User: The target is the FixG C-terminal immunoglobulin-like domain-containing protein from a Cytophagales bacterium, possibly just one domain of it, and the binder is a 77-residue minibinder.

Target sequence: MVSLLLLRSDVETSILRTPGMTYQVREDGRISNLYNVSMLNKTTEELPLRLELVSPAGELSWVGDGISHVEQQASAEGTLFMIIDKQNLNPMKTEVEVAVYRGEELIETVKTNFMGPF

Starting design: DAIMLIVIRLIIGLEPIIYRMRQEIARLEREGSPAARRRARRLRRIISGLKSIIRALERFLKAYSRLRRAAQQEQQQ

This is the structural model for those sequences.
Amino acid sequence: MVSLLLLRSDVETSILRTPGMTYQVREDGRISNLYNVSMLNKTTEELPLRLELVSPAGELSWVGDGISHVEQQASAEGTLFMIIDKQNLNPMKTEVEVAVYRGEELIETVKTNFMGPF
Amino acid sequence: DAIMLIVIRLIIGLEPIIYRMRQEIARLEREGSPAARRRARRLRRIISGLKSIIRALERFLKAYSRLRRAAQQEQQQ
Repeated sequence: MVSLLLLRSDVETSILRTPGMTYQVREDGRISNLYNVSMLNKTTEELPLRLELVSPAGELSWVGDGISHVEQQASAEGTLFMIIDKQNLNPMKTEVEVAVYRGEELIETVKTNFMGPF
Repeated sequence: DAIMLIVIRLIIGLEPIIYRMRQEIARLEREGSPAARRRARRLRRIISGLKSIIRALERFLKAYSRLRRAAQQEQQQ
């Protein structure tokens, strides 16, 4: 218990589908969902933070500049598309796993849902 | 932010239209008649215009998000 508390204290990441939005079909035929992202930096130094889609195979695309650094003791918010080929989706709902990196260091993994077609 | 969502909805509304037009172009090219080729050329011009609009909207979102971030940082100082 104690070591788990120590490991989870640095950054808190929230990735949730934007309310009122379902899936969309892109010009290339891939499926996309829109997400609201919030990243809280609990440390005393500015952190360079990066997201990678681990599972399923796909792409993350920020709306605008996105989140690349978060100031000490502060939060940052952004909006992004997750873009996944239909062949990599389960019918209707697929669990998505996103890795959060500080430089090359994996600091947490976040799970969320992806809405797709039947 | 309402402004970002409105612009995002415009972009996502245009993307499936382009997708369906690309599917129609592929069909017309397989047909190969002179009329099909003329229609395919018209559709390509329309797609080019729609993609230009999408690029402008994406540039707006980038600029808008930068302005909002700068305003938030100034208020925190």

How does this design sit on the target?

Expert: It uses two helices. On helix 1, I8 and I12 cover a largely hydrophobic patch formed by target Q24, L34, V63 and F81, and R9 rests against target M21. Binder E15, I18 and Y19 meet the target stretch from V25 to G29, where E27 forms salt bridges with binder R22 and, from helix 2, K51. Further along helix 2, L61, K62, R66 and R69 follow the target loop from V63 to G66.

All structures and binding outcomes here are predictions drawn from modeled interfaces, not measurements. Each trial makes one or more swaps in the template, meaning the best design so far, and is compared with it.

User: What does K51A do?

Expert: It is predicted to impair binding severely. Binder K51 lies against target E27 and pairs with its charge. Alanine has neither the reach nor the charge to do so, which may be why the variant has no reliable placement on the target.

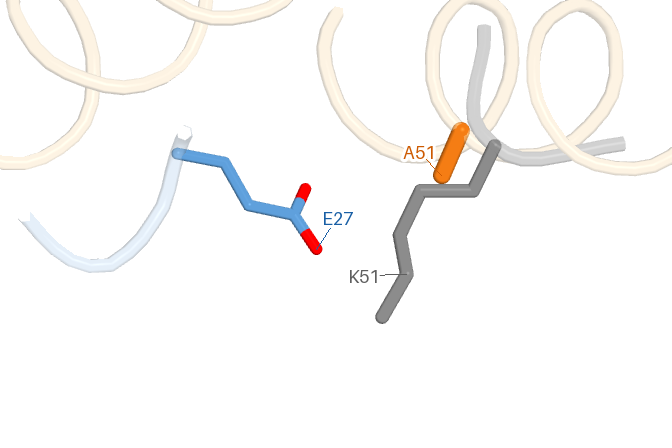
Binder swap K51A beside target E27, with the old side chain in gray, the new one in orange and the target in blue. Only one of the repeated predictions is pictured each time, with dashes for its possible hydrogen bonds; only those that persist from model to model count as bonds in the text.

User: And R9E?

Expert: This swap is predicted to impair binding greatly. Arginine leans on target M21, whereas with glutamate the binding mode is uncertain. The side chain shortens and its charge reverses, but the methionine contact alone does not explain so large an effect.

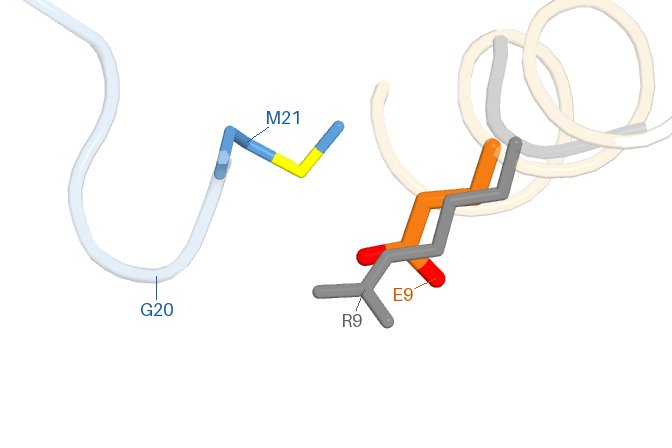
Binder swap R9E with target G20 and M21.

User: What about E15T, I18L and K51Q together?

Expert: Together they are predicted to impair binding sharply. All three original residues touch target E27, with binder E15 hydrogen bonding to its backbone and K51 pairing with its side chain. No dependable complex emerges. Losing the lysine's charge is a plausible contributor, given K51A, but the effects cannot be separated.

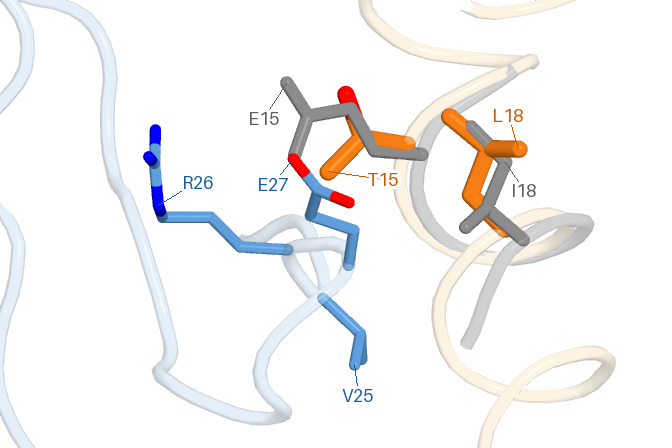
Binder swaps E15T and I18L, laid onto the earlier design's pose, near target V25, R26 and E27.

User: How does E15D fare?

Expert: It is predicted to impair binding heavily. Glutamate lies along target R26 and reaches the backbone of target E27, despite their like charges. Aspartate keeps the negative charge on a shorter arm, so it may keep the repulsion while missing the hydrogen bond. The variant's placement is unresolved.

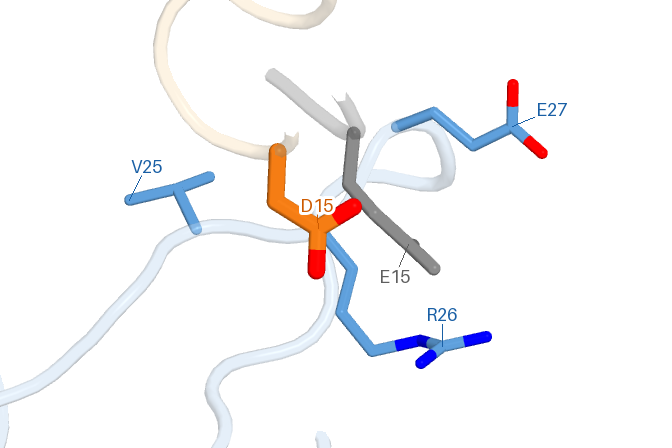
Binder swap E15D with target V25, R26 and E27.

User: What happens with I12V?

Expert: Predicted binding is essentially unchanged. Valine touches target Q24 and F81 just as isoleucine does, suggesting that this spot tolerates a slightly smaller branched hydrophobe. The template keeps I12.

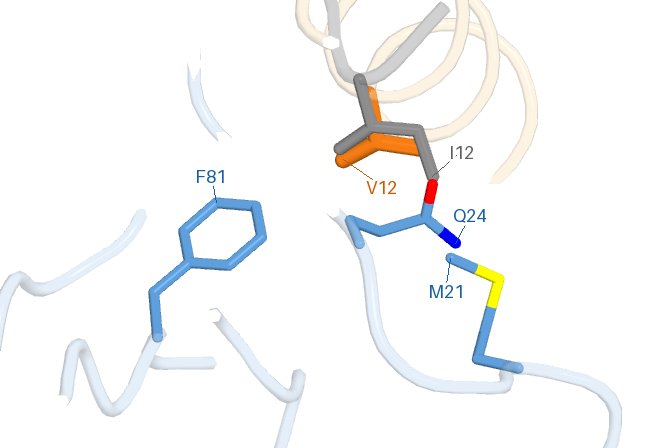
Binder swap I12V among target M21, Q24 and F81.

User: And the combination I8L, Y19R and R69H?

Expert: That set is predicted to impair binding severely. In the template, I8 nestles against target L34, V63 and F81, Y19 covers the target turn around D28, and R69 hydrogen bonds to the backbone of target G66. The swaps alter all these sites at once and leave no trustworthy pose, so none can be singled out.

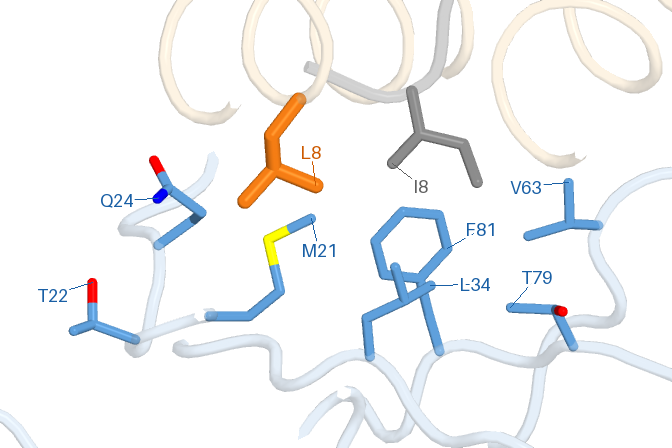
Binder swap I8L with nearby target residues including L34, V63 and F81.

User: What does S65Q do?

Expert: It is predicted to improve binding greatly. The serine, on helix 2, only grazes target G64 and D65. Glutamine lies against G64 and hydrogen bonds to the backbone of target V63 and D65, probably because its amide reaches peptide groups that the loop leaves exposed. Binder K62 also gains a salt bridge to target D65, and binder R69 a hydrogen bond to the backbone of target E77. This becomes the template.

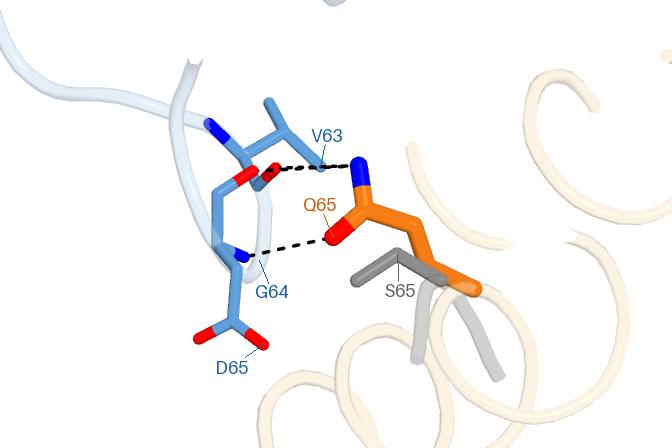
Binder swap S65Q beside target V63, G64 and D65.

User: How about P16Q?

Expert: P16Q is predicted to impair binding. The helix 1 proline skims target V25, and glutamine only skims target Q24 and V25. Meanwhile, binder E15 no longer rests on target E27, nor Y19 on target D28. Proline usually disturbs a helix, but here it may set a local shape that suits its neighbors.

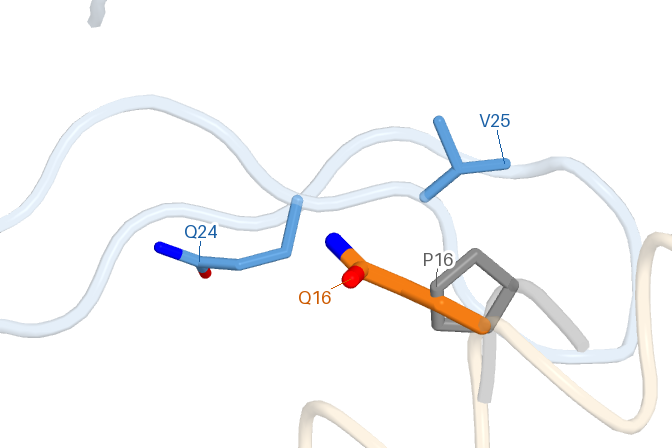
Binder swap P16Q with target Q24 and V25.

User: What comes of R9Q?

Expert: On this template, it is predicted to impair binding strongly. Arginine contacts target M21, while the glutamine variant cannot be placed with confidence. Since glutamine is neutral, a negative charge is apparently not needed to cause trouble here.

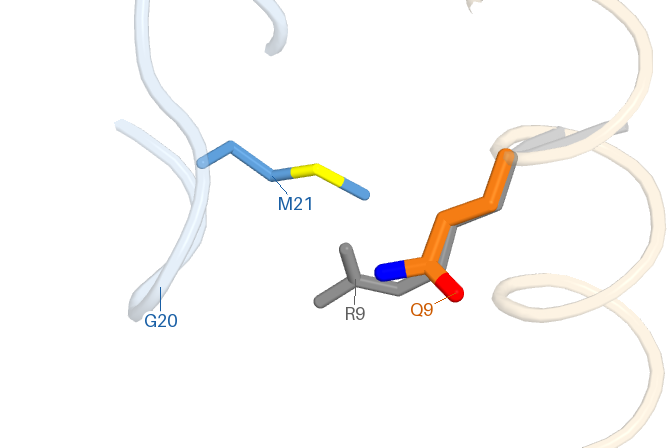
Binder swap R9Q with target G20 and M21.

User: And K62V?

Expert: Valine there is predicted to impair binding greatly. Binder K62 stretches over target G64 and D65 and forms a salt bridge with the latter. A short, uncharged side chain that is less comfortable in a helix probably cannot stand in for it, and no convincing pose remains.

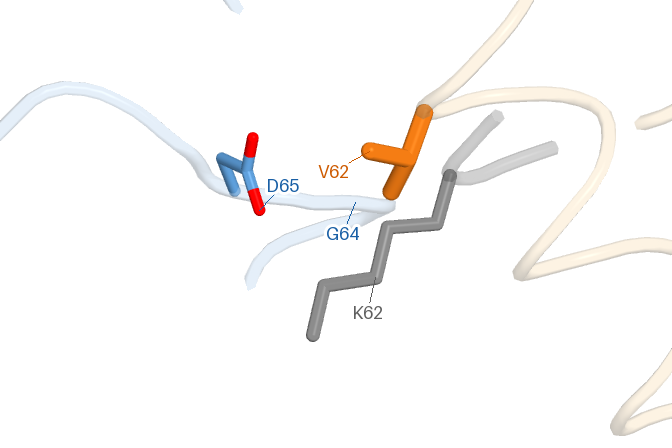
Binder swap K62V beside target G64 and D65.

User: What about Q65T, Q72R and Q73R together?

Expert: These are predicted to improve binding, and all three enter the template. Threonine keeps the hydrogen bond to the backbone of target D65 but gives up glutamine's contacts with target V63 and G64. Binder Q72 and Q73 have no lasting contacts; R72 just brushes target E77, and R73 has no steady partner in this model.

Elsewhere, binder R69 gains a salt bridge to target D65 as K62 loses its own, and binder R9 leaves target M21. Added positive charge may suit this acidic region, but no single swap can take the credit.

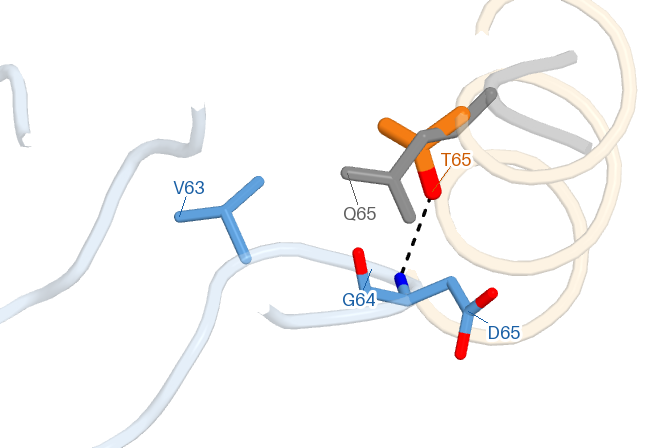
Binder swap Q65T with target V63, G64 and D65.

User: What does P16Q do on this template?

Expert: Again it is predicted to impair binding. Glutamine makes only glancing contact with target Q24 and V25, hardly more than proline does. Binder Y19 again loses target D28, and K51 stops lying against target E27. The repeat supports an indirect, shaping role for the proline.

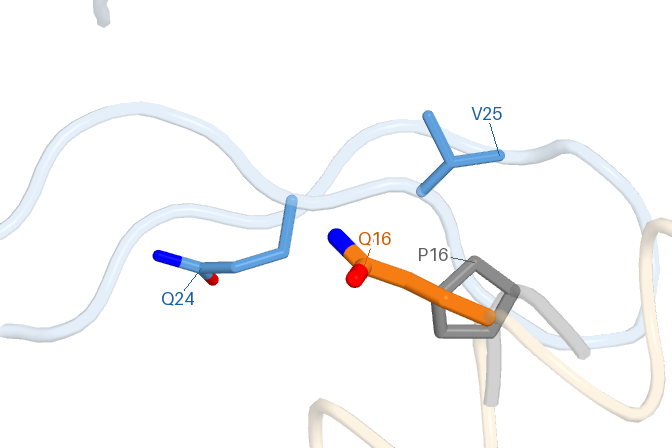
Binder swap P16Q near target Q24 and V25.

User: How do Y19F, R66K and R72E fare?

Expert: As a group, they are predicted to impair binding severely. Phenylalanine keeps tyrosine's contacts with target V25, E27, D28 and G29. Binder K66, however, loses arginine's salt bridge to target D65, and E72 loses the faint contact with target E77. Binder R69 also lets go of target D65, and K51 no longer rests on target E27, though R9 regains target M21. The losses around D65 look like the main cause, but the swaps are not isolated.

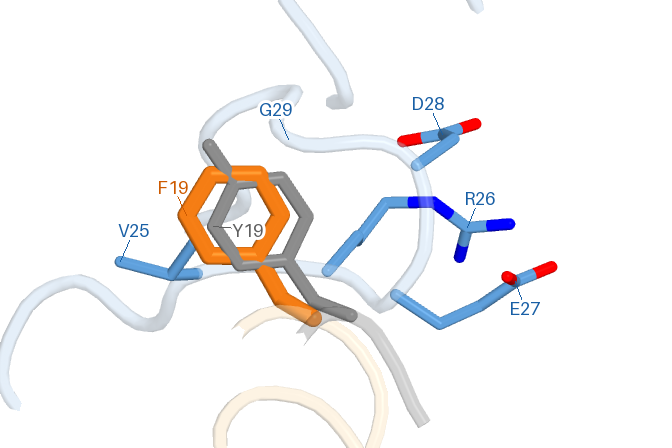
Binder swap Y19F against target V25 through G29.

User: And T65N?

Expert: It is predicted to impair binding sharply. Threonine hydrogen bonds to the backbone of target D65, while asparagine leaves the complex ill defined. Glutamine offers the same amide and is favored over serine, so polarity alone seems insufficient. Asparagine's geometry or its low preference for helices may be responsible.

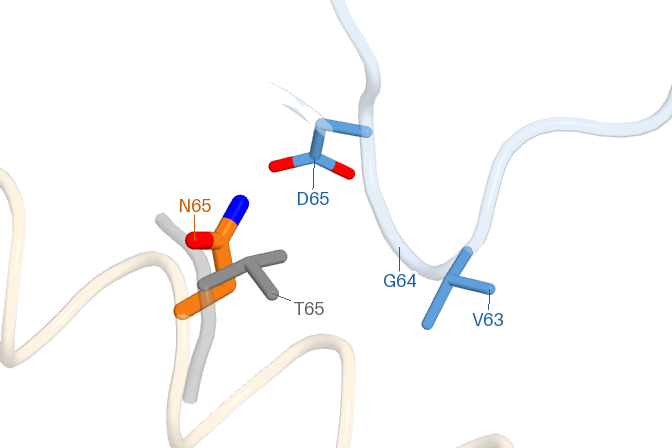
Binder swap T65N beside target V63, G64 and D65.

User: What happens with E15R?

Expert: This swap is predicted to improve binding and is carried into the template. Glutamate hydrogen bonds to the backbone of target E27 but puts a negative charge near its side chain. Arginine still lies along target R26 and E27 and now forms a salt bridge with E27. Binder R22 and K51 lose their bridges to that residue, and R9 returns to target M21. Turning repulsion into attraction seems to outweigh those losses and the nearby positive charge of target R26.

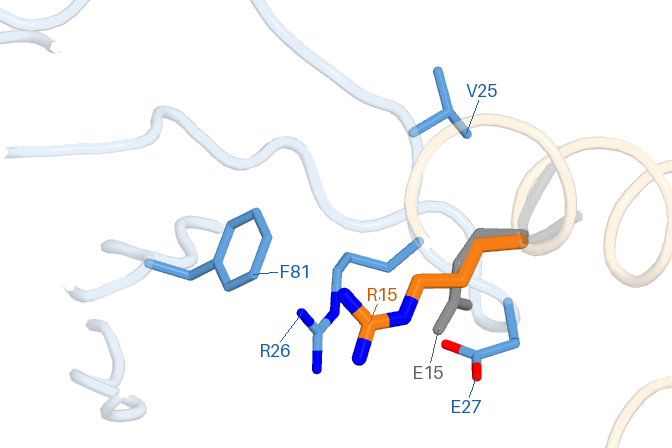
Binder swap E15R with target V25, R26, E27 and F81.

User: What does R9Q do in this setting?

Expert: Here it is predicted to leave binding about the same, although arginine's contact with target M21 fades to a light touch. The same swap is very costly on an earlier template, so the swaps adopted since may make the interface less dependent on binder R9. The template retains arginine.

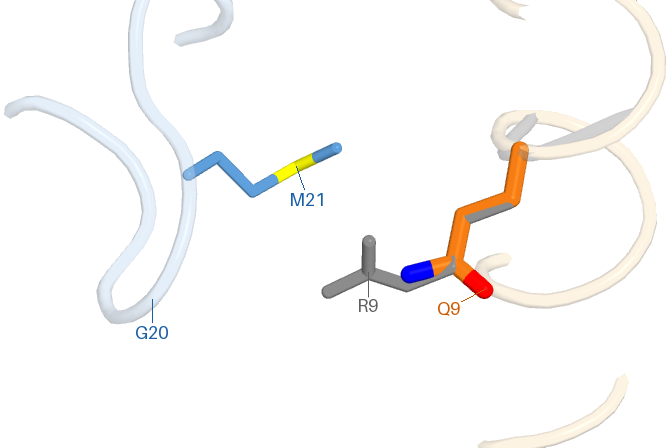
Binder swap R9Q near target G20 and M21.

User: How about K62L?

Expert: Leucine is predicted to impair binding greatly. Lysine sits against target G64, whereas leucine meets target V63 and the binder adopts a different pose. Taken with K62V, this suggests that the position prefers a long, flexible, charged side chain to a branched hydrophobe, even when it makes no salt bridge.

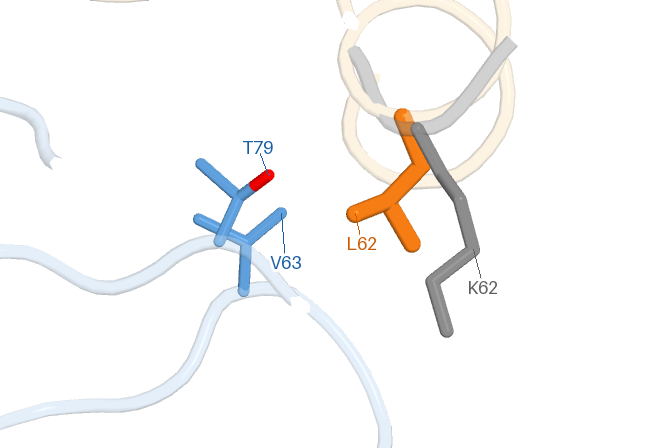
Binder swap K62L, with the old binder laid onto the new pose, near target V63 and T79.

User: And I18V?

Expert: No appreciable change in binding is predicted. Both side chains rest against target E27, so isoleucine's extra carbon appears dispensable. The template stays as it is.

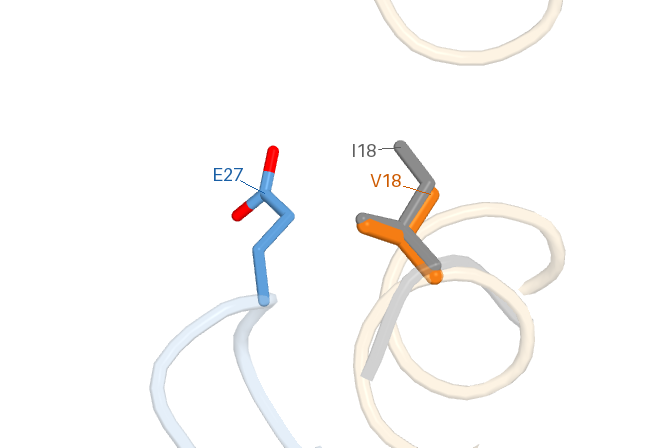
Binder swap I18V beside target E27.

User: Which design is best overall?

Expert: The template produced by E15R, which is predicted to bind far better than the starting design. It differs from the start by E15R, S65T, Q72R and Q73R. Its interface is modeled with confidence, and in it binder R73 forms a salt bridge with target E71.

Final design: DAIMLIVIRLIIGLRPIIYRMRQEIARLEREGSPAARRRARRLRRIISGLKSIIRALERFLKAYTRLRRAARREQQQ

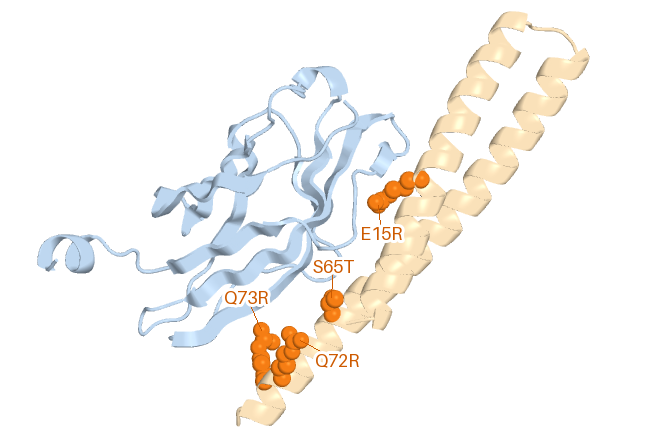
The whole final complex, with the target in pale blue, the binder in pale orange and side chains that differ from the start as orange spheres.

User: What does this target want from a binder?

Expert: The predictions favor a hydrophobic center with positive charge on either side. Binder I8 and I12 cover the patch around target L34, V63 and F81, and valine is tolerated at position 12. Near target E27, they favor arginine at binder position 15 and isoleucine or valine at 18, with the aromatic ring of Y19 over the turn and P16 retained.

At the target loop around D65, they favor glutamine or threonine at binder position 65 for backbone hydrogen bonding, though threonine is tested only alongside R72 and R73. Binder K62 lies on that loop, R66 and R69 pair with target D65, and R73 reaches target E71.

They disfavor aspartate at binder position 15, glutamine at 16, valine or leucine at 62, and asparagine at 65. Removing binder K51 or R9 is costly on early templates, though R9 matters less later. Changes that weaken the arginine contacts around target D65 also look risky, on the evidence of combined swaps.